User: How does a small protein grip a surface that mixes greasy rings and aliphatic side chains with serines and acidic groups? My target is a phospholipase/carboxylesterase/thioesterase domain-containing protein, and the binder is a 73-residue minibinder.

Target sequence: MRIDDDAVLWSASPADRAGRPLLVLLHGYNSHEGDLFGLSPYLPLQPAIASLRAPIPTGYGHAWFPLPEQLDDELSTEDAEAATTAVIEWLDRVAPDAASVGLLGFSQGGAMAIELLRRAPERFAFAVSLAGFSLPGERAGDERMSELAPPVFWGRGTADEVIPAEAVRHTQAWLPRHAEVDQRVYEGLGHSVSERELADVTAFLAARYAA

Starting binder: MSFREVDAIEVNGKRVSLEQSLEDPDIYRVRLDEDGKTAYLIFSLKLGRAVKMKEANVEVTQAYHEFYKKLTA

Folding the sequences together gives this model.
Amino acid sequence: MRIDDDAVLWSASPADRAGRPLLVLLHGYNSHEGDLFGLSPYLPLQPAIASLRAPIPTGYGHAWFPLPEQLDDELSTEDAEAATTAVIEWLDRVAPDAASVGLLGFSQGGAMAIELLRRAPERFAFAVSLAGFSLPGERAGDERMSELAPPVFWGRGTADEVIPAEAVRHTQAWLPRHAEVDQRVYEGLGHSVSERELADVTAFLAARYAA
Amino acid sequence: MSFREVDAIEVNGKRVSLEQSLEDPDIYRVRLDEDGKTAYLIFSLKLGRAVKMKEANVEVTQAYHEFYKKLTA
Repeated sequence: MRIDDDAVLWSASPADRAGRPLLVLLHGYNSHEGDLFGLSPYLPLQPAIASLRAPIPTGYGHAWFPLPEQLDDELSTEDAEAATTAVIEWLDRVAPDAASVGLLGFSQGGAMAIELLRRAPERFAFAVSLAGFSLPGERAGDERMSELAPPVFWGRGTADEVIPAEAVRHTQAWLPRHAEVDQRVYEGLGHSVSERELADVTAFLAARYAA
Repeated sequence: MSFREVDAIEVNGKRVSLEQSLEDPDIYRVRLDEDGKTAYLIFSLKLGRAVKMKEANVEVTQAYHEFYKKLTA
């Protein structure tokens, strides 16, 4: 499983991104690299932005891993490891010189952002998890993540009918034990990103790049 | 708000224009007209990000990043 380098949408050329912070965008299940990239003009411009295409083809798009409820009650450690490995190997190939790496994901991509912190907590400075969730089970990096307590923005909508209540409950219990969580709950928001949430995300990111 | 064109580039074979507000020189619009439809985004140069978008696509988004680089170089 491998990230397609040619599918990545970039806000900057190779010359223009060298030595800058990198912000990696991780789209949702059955979506594509253009989805979150279209939001990049609302985001701070200090980082170079890379919007990745998930490696698993689906009927209408791409995915990072199978939906838990389609296979069994829990996603295997192997699925999470394969997905996070693909992203980390991509980083090693294309951005070894990034000053820092931040993550922003929606839905399944928001779960990926958390999984990447769990896999390699020293590699990633922060995460934005929009309608995302933590996956059950233990990871070798969880203790180190808890020690580092990276900043994590976690936003969700009260009208979201896609993310199971069980996943929300797990994330509410798990994430504060491993991160400095900025949790936002948006009344009436479904499975999407509102203008209000986007403004809050932009403020969170601006704080990360202030210095 | 009214705009005048101040630059243009080609992205994926499509001409994308940069316009500047006549009322506020800090405000710009990136615009693509294609097949009778207009995609655009409006950004503040000092704020360094978009404040409004309509039907923004990959070409408008990539052009925005290139124009912002040129304006701040």

Expert: It has to cover the nonpolar groups while leaving the polar ones either a partner or access to water. All the structures and binding effects discussed here are computed, and none is measured.

At the start, the binder's strands 4 and 5 and its helix gather around target Pro41, with strand 5 also lying against target Tyr42. The helix reaches further, to target Leu9, Ser11, Asp16, Phe37, Ser40 and Leu45. This design is the current lead until a mutant improves on it.

User: What does Leu41Lys do in the binder's strand 4?

Expert: It is predicted to be very harmful. Binder Leu41 rests on target Pro41, whereas the lysine mutant cannot be reliably placed on the target. Burying a charge against that nonpolar ring is probably costly.

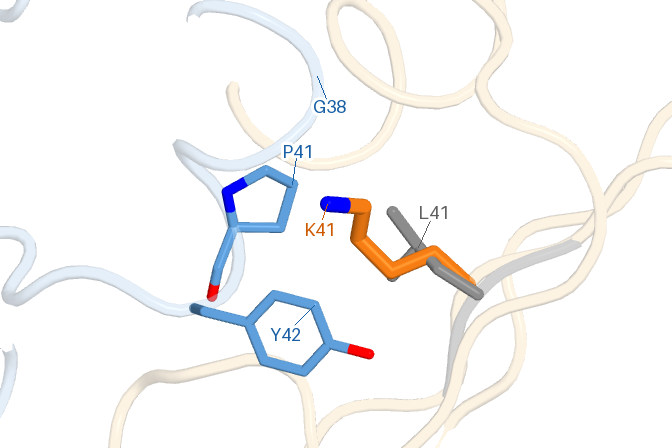
Leu41Lys laid onto the lead's pose, with the old side chain gray, the new one orange, and target Gly38, Pro41 and Tyr42 blue. These views use one predicted model apiece and draw its polar contacts as dashes; the text counts only contacts that most of the models share.

User: And Val51Ser, in strand 5?

Expert: Predicted binding is about the same. Valine only grazes target Tyr42, as does the smaller, polar serine. The current lead keeps Val51.

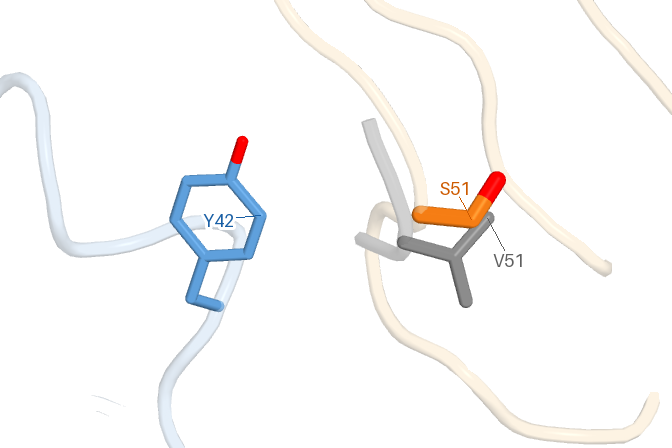
Val51Ser beside target Tyr42.

User: How does Leu41Arg fare?

Expert: This mutant is predicted to bind far more weakly. Leucine's contact with target Pro41 gives way to a complex with no dependable arrangement. As with lysine, a long, charged chain seems a poor substitute for compact hydrocarbon.

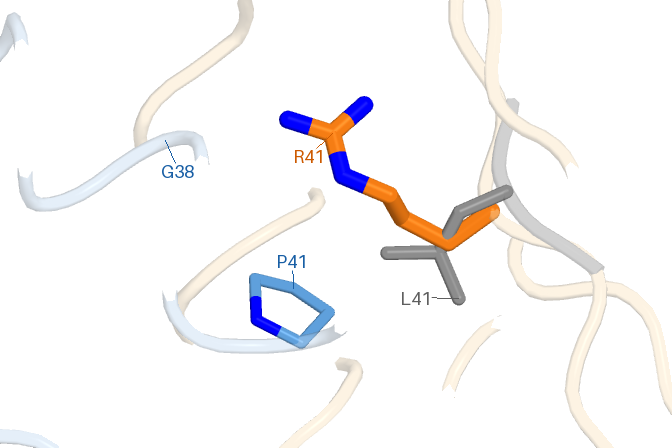
Leu41Arg laid onto the lead's pose, near target Gly38 and Pro41.

User: What about Tyr64Lys, in the helix?

Expert: Predicted binding is much weaker. Binder Tyr64 lies against target Pro41, and with lysine the binding mode becomes uncertain. Aromatic rings often pack well against proline, offering a flat face that lysine presumably cannot replace.

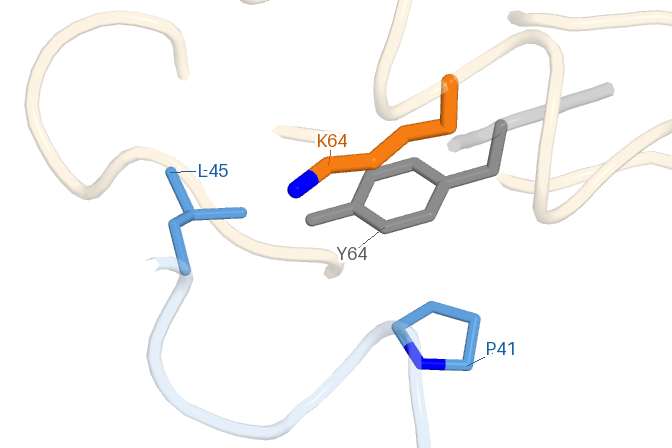
Tyr64Lys with target Pro41 and Leu45.

User: Further along the helix, what does Lys69Arg do?

Expert: It is predicted to be harmless, with no real gain. Either positive side chain touches target Asp16 and forms a salt bridge with it. In the mutant, binder Glu66 also comes near Asp16, putting two negative charges close together. Lys69 stays.

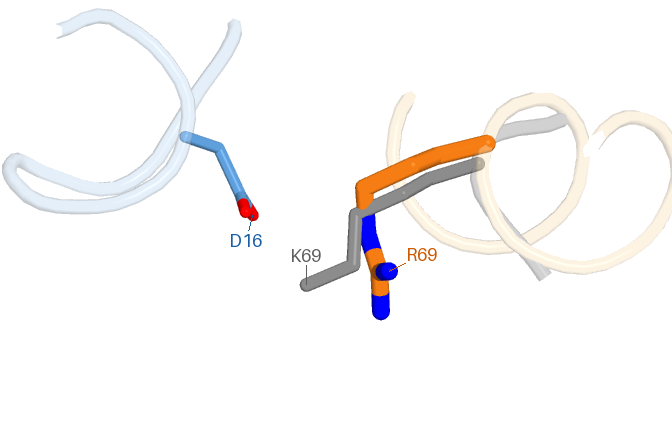
Lys69Arg beside target Asp16.

User: And Gln62Trp, also in the helix?

Expert: The mutant is predicted to bind more weakly. Glutamine sits against target Phe37, while tryptophan hardly reaches it. The rigid indole may be unable to lie where the flexible glutamine does, so a larger ring need not mean more packing.

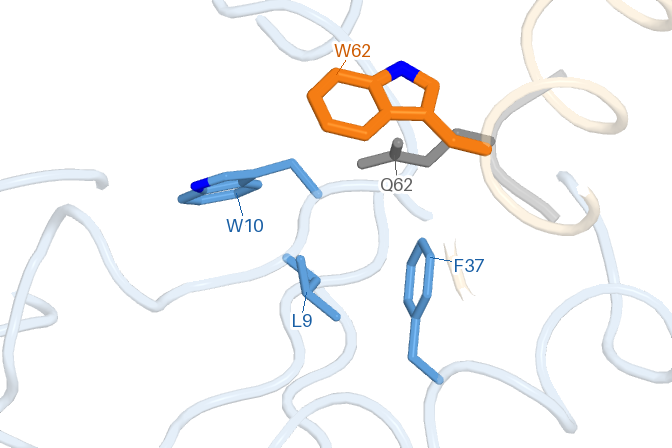
Gln62Trp with target Leu9, Trp10 and Phe37.

User: What happens with Ala50Met in strand 5?

Expert: It is predicted to be harmful. Alanine nestles against target Pro41 and Tyr42 and makes a backbone-to-backbone hydrogen bond with Pro41. Methionine touches both but loses that bond. Binder Arg49 also leaves Tyr42, and binder Met53 stops packing against either ring, suggesting that the extra bulk pushes the strand away.

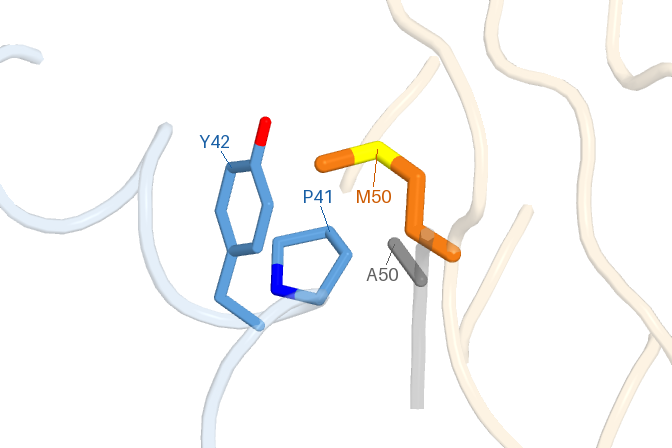
Ala50Met with target Pro41 and Tyr42.

User: How about Ala56Lys, in the loop before the helix?

Expert: Predicted binding is much stronger, and this mutant becomes the current lead. Alanine has no consistent contact with the target. Lysine forms a salt bridge with target Asp35, hydrogen-bonds to its backbone, and lies along target Gly38 and Leu39. A charged tip on a hydrocarbon stem appears to be one way to suit this partly acidic, partly greasy edge.

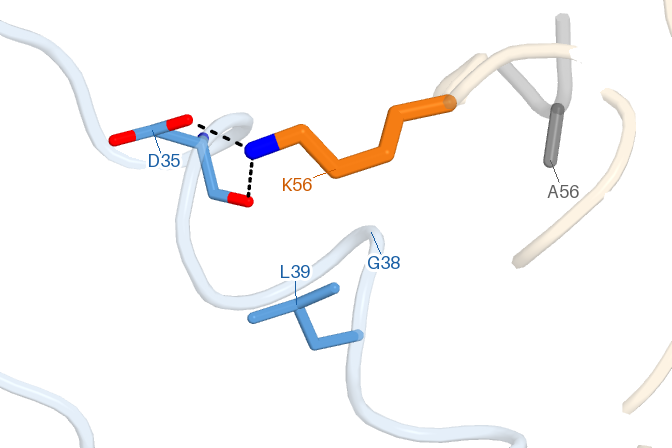
Ala56Lys with target Asp35, Gly38 and Leu39.

User: With Lys56 carried forward, what does Leu41Met do?

Expert: It is predicted to weaken binding. Both side chains touch target Pro41, so the contacts do not explain the difference. Leucine's branched shape may matter as well as its nonpolar character.

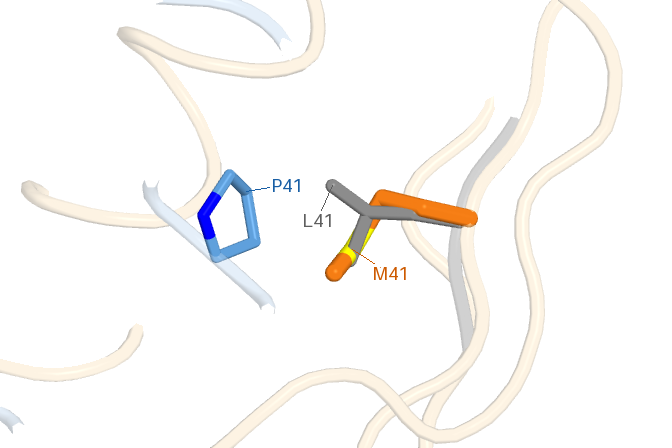
Leu41Met beside target Pro41.

User: And Val51Ala?

Expert: This mutant is predicted to bind far more weakly. Both residues merely brush target Tyr42, though binder Arg49 loses its packing against that ring. The effect may be indirect, through the shape of strand 5. Since serine is tolerated in the starting design, lost bulk alone is an unconvincing explanation.

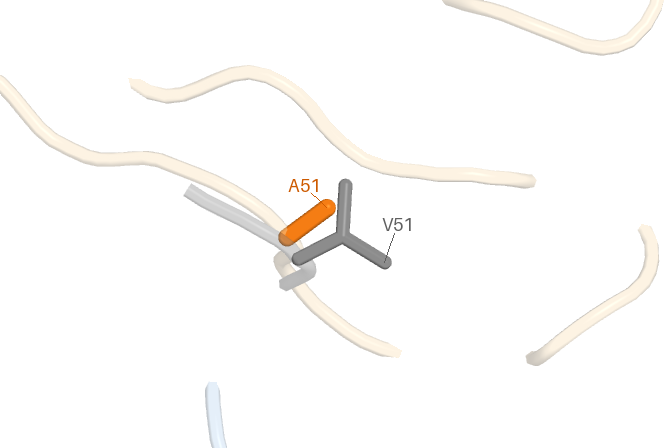
Close-up of Val51Ala in the binder.

User: What does Met53Ile do on the same strand?

Expert: It is predicted to be helpful, so Ile53 joins Lys56 in the current lead. Methionine and isoleucine both press against target Pro41 and Tyr42 and hydrogen-bond to Tyr42 through their backbone. With those contacts unchanged, the reason is uncertain, but isoleucine's β-branching favors strands and may steady this one.

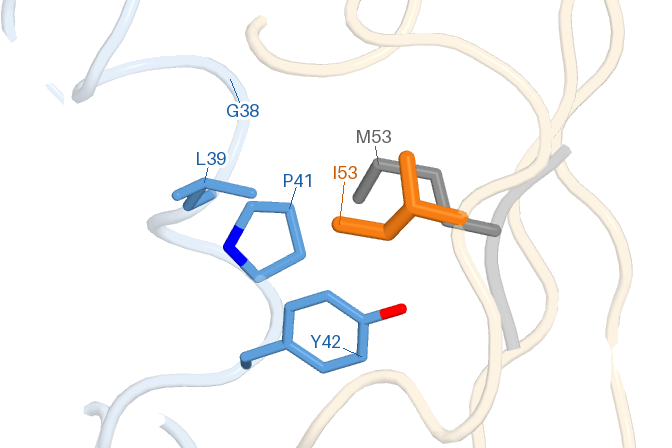
Met53Ile with target Gly38, Leu39, Pro41 and Tyr42.

User: What about His65Ser, in the helix?

Expert: Predicted binding is far weaker. Histidine touches target Ser11 and hydrogen-bonds to target Ser40, while the serine mutant has no trustworthy bound structure. Serine can form hydrogen bonds too, but is probably too short to fill this space.

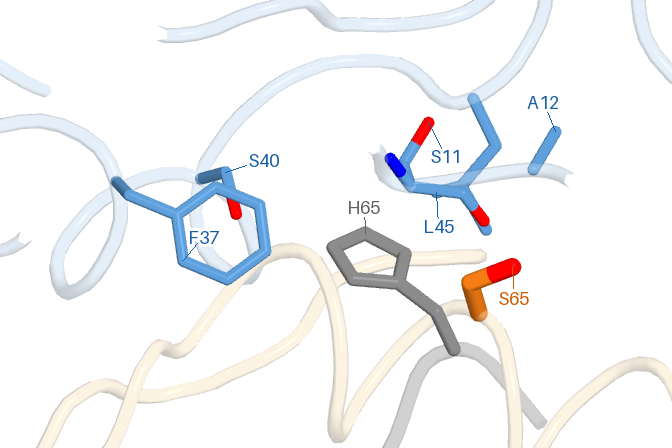
His65Ser laid onto the lead's pose, with target Ser11, Ala12, Phe37, Ser40 and Leu45.

User: How does Ile53Arg compare with the current lead?

Expert: It is predicted to bind more weakly. Arginine trades isoleucine's contacts with target Pro41 and Tyr42 for a hydrogen bond to the backbone of target Gly38. Binder His65 gains packing against target Ser40, but binder Arg49 and Lys56 lose touch with target Thr202 and Leu39, respectively. The new polar bond apparently does not repay the lost nonpolar fit.

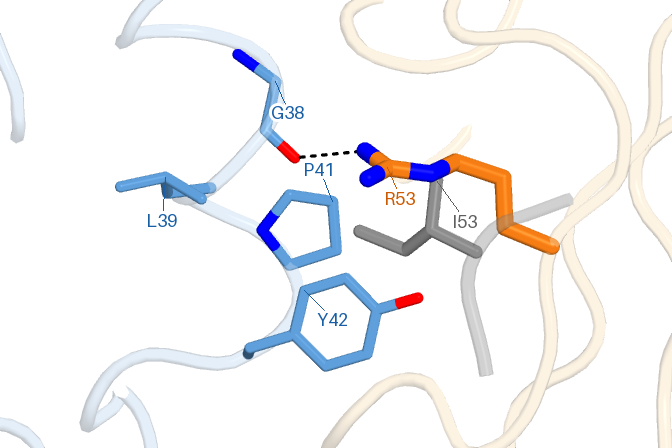
Ile53Arg with target Gly38, Leu39, Pro41 and Tyr42.

User: And Lys56Ser, in the loop?

Expert: The mutation is predicted to be harmful. Lysine's salt bridge and hydrogen bond to target Asp35 disappear, along with its packing, and serine only skims target Gly34 and Gly38. It seems to offer nothing in compensation.

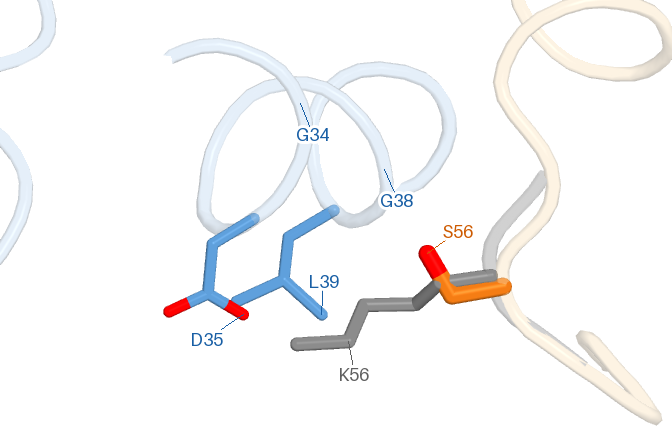
Lys56Ser with target Gly34, Asp35, Gly38 and Leu39.

User: What does His65Tyr do?

Expert: This mutant is predicted to bind more tightly and becomes the current lead. Tyrosine retains histidine's contact with target Ser11 and hydrogen bond to target Ser40. It adds a bond to the Ser40 backbone and packing against target Phe37 and Leu45, while binder Ile53 now reaches target Leu39. A larger ring tipped with a hydroxyl plausibly serves both the greasy and polar parts of this patch.

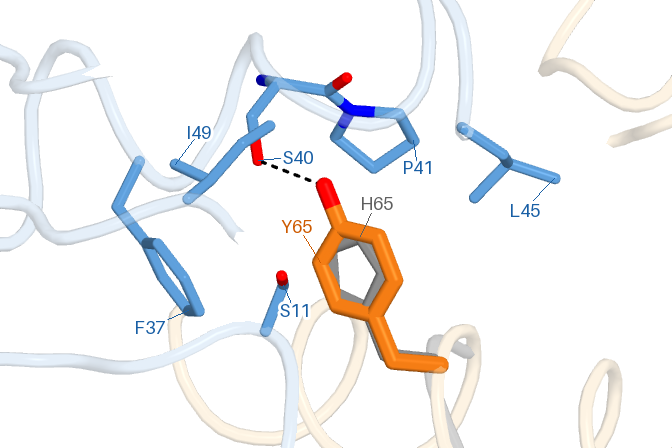
His65Tyr with target Ser11, Phe37, Ser40, Pro41, Leu45 and Ile49.

User: How about Ile53Trp?

Expert: Predicted binding is much weaker. Tryptophan preserves the contacts with target Leu39 and Tyr42 and extends to target Glu195 and Leu198, and the backbone of binder Lys52 gains a hydrogen bond to Tyr42. Yet, like arginine, it gives up target Pro41. A close fit on that proline may count for more than wider reach.

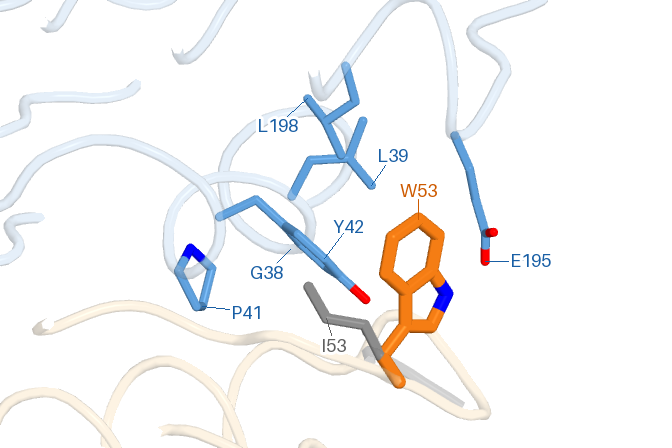
Ile53Trp with target Gly38, Leu39, Pro41, Tyr42, Glu195 and Leu198.

User: And Lys56Gly?

Expert: It is predicted to be harmless, and the current lead keeps Lys56. Glycine just brushes target Gly38, lacking lysine's salt bridge to target Asp35 and its packing on Asp35, Gly38 and Leu39. The contacts do not explain this tolerance. Glycine may allow a loop shape that is less accessible to alanine or serine, offsetting the loss.

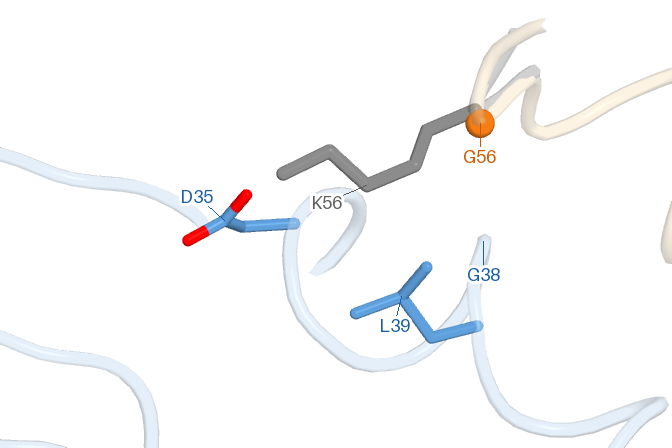
Lys56Gly with target Asp35, Gly38 and Leu39.

User: Which design ranks highest overall?

Expert: Ala56Lys/Met53Ile/His65Tyr, which is predicted to bind far more tightly than the start and has a confidently modelled interface.

Its sequence: MSFREVDAIEVNGKRVSLEQSLEDPDIYRVRLDEDGKTAYLIFSLKLGRAVKIKEKNVEVTQAYYEFYKKLTA

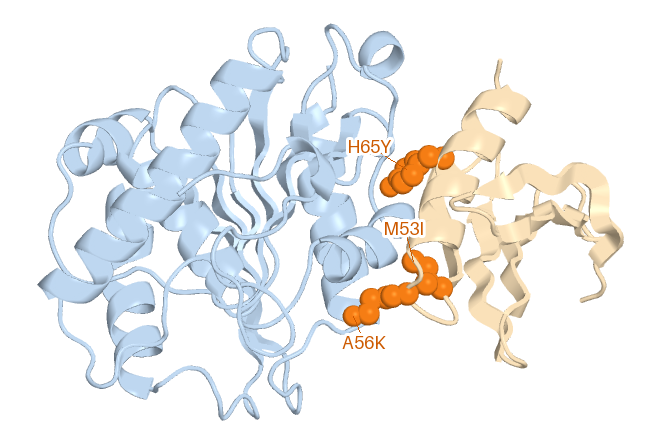
The whole complex, with the target pale blue, the binder pale orange, and the Ala56Lys/Met53Ile/His65Tyr side chains as orange spheres.

User: So what does this target want from a binder?

Expert: The predictions favor a snug, uncharged enclosure around target Pro41 and Tyr42. On the binder, that means leucine at 41, a small alanine at 50 that permits the backbone hydrogen bond, isoleucine at 53 and tyrosine at 64. Beside this core, they favor tyrosine at binder position 65, combining ring packing with hydrogen bonds to target Ser40.

At the edges, they favor lysine at binder position 56, facing target Asp35, although glycine does about as well, so that salt bridge is not essential. Lysine or arginine suits position 69, facing target Asp16, and binder Val51 and Gln62 are worth retaining.

They disfavor positive charges at binder positions 41, 53 and 64, extra bulk at 50, and tryptophan at 53 or 62. Methionine at 41, alanine at 51, alanine or serine at 56, and serine at 65 are also predicted to cost binding strength.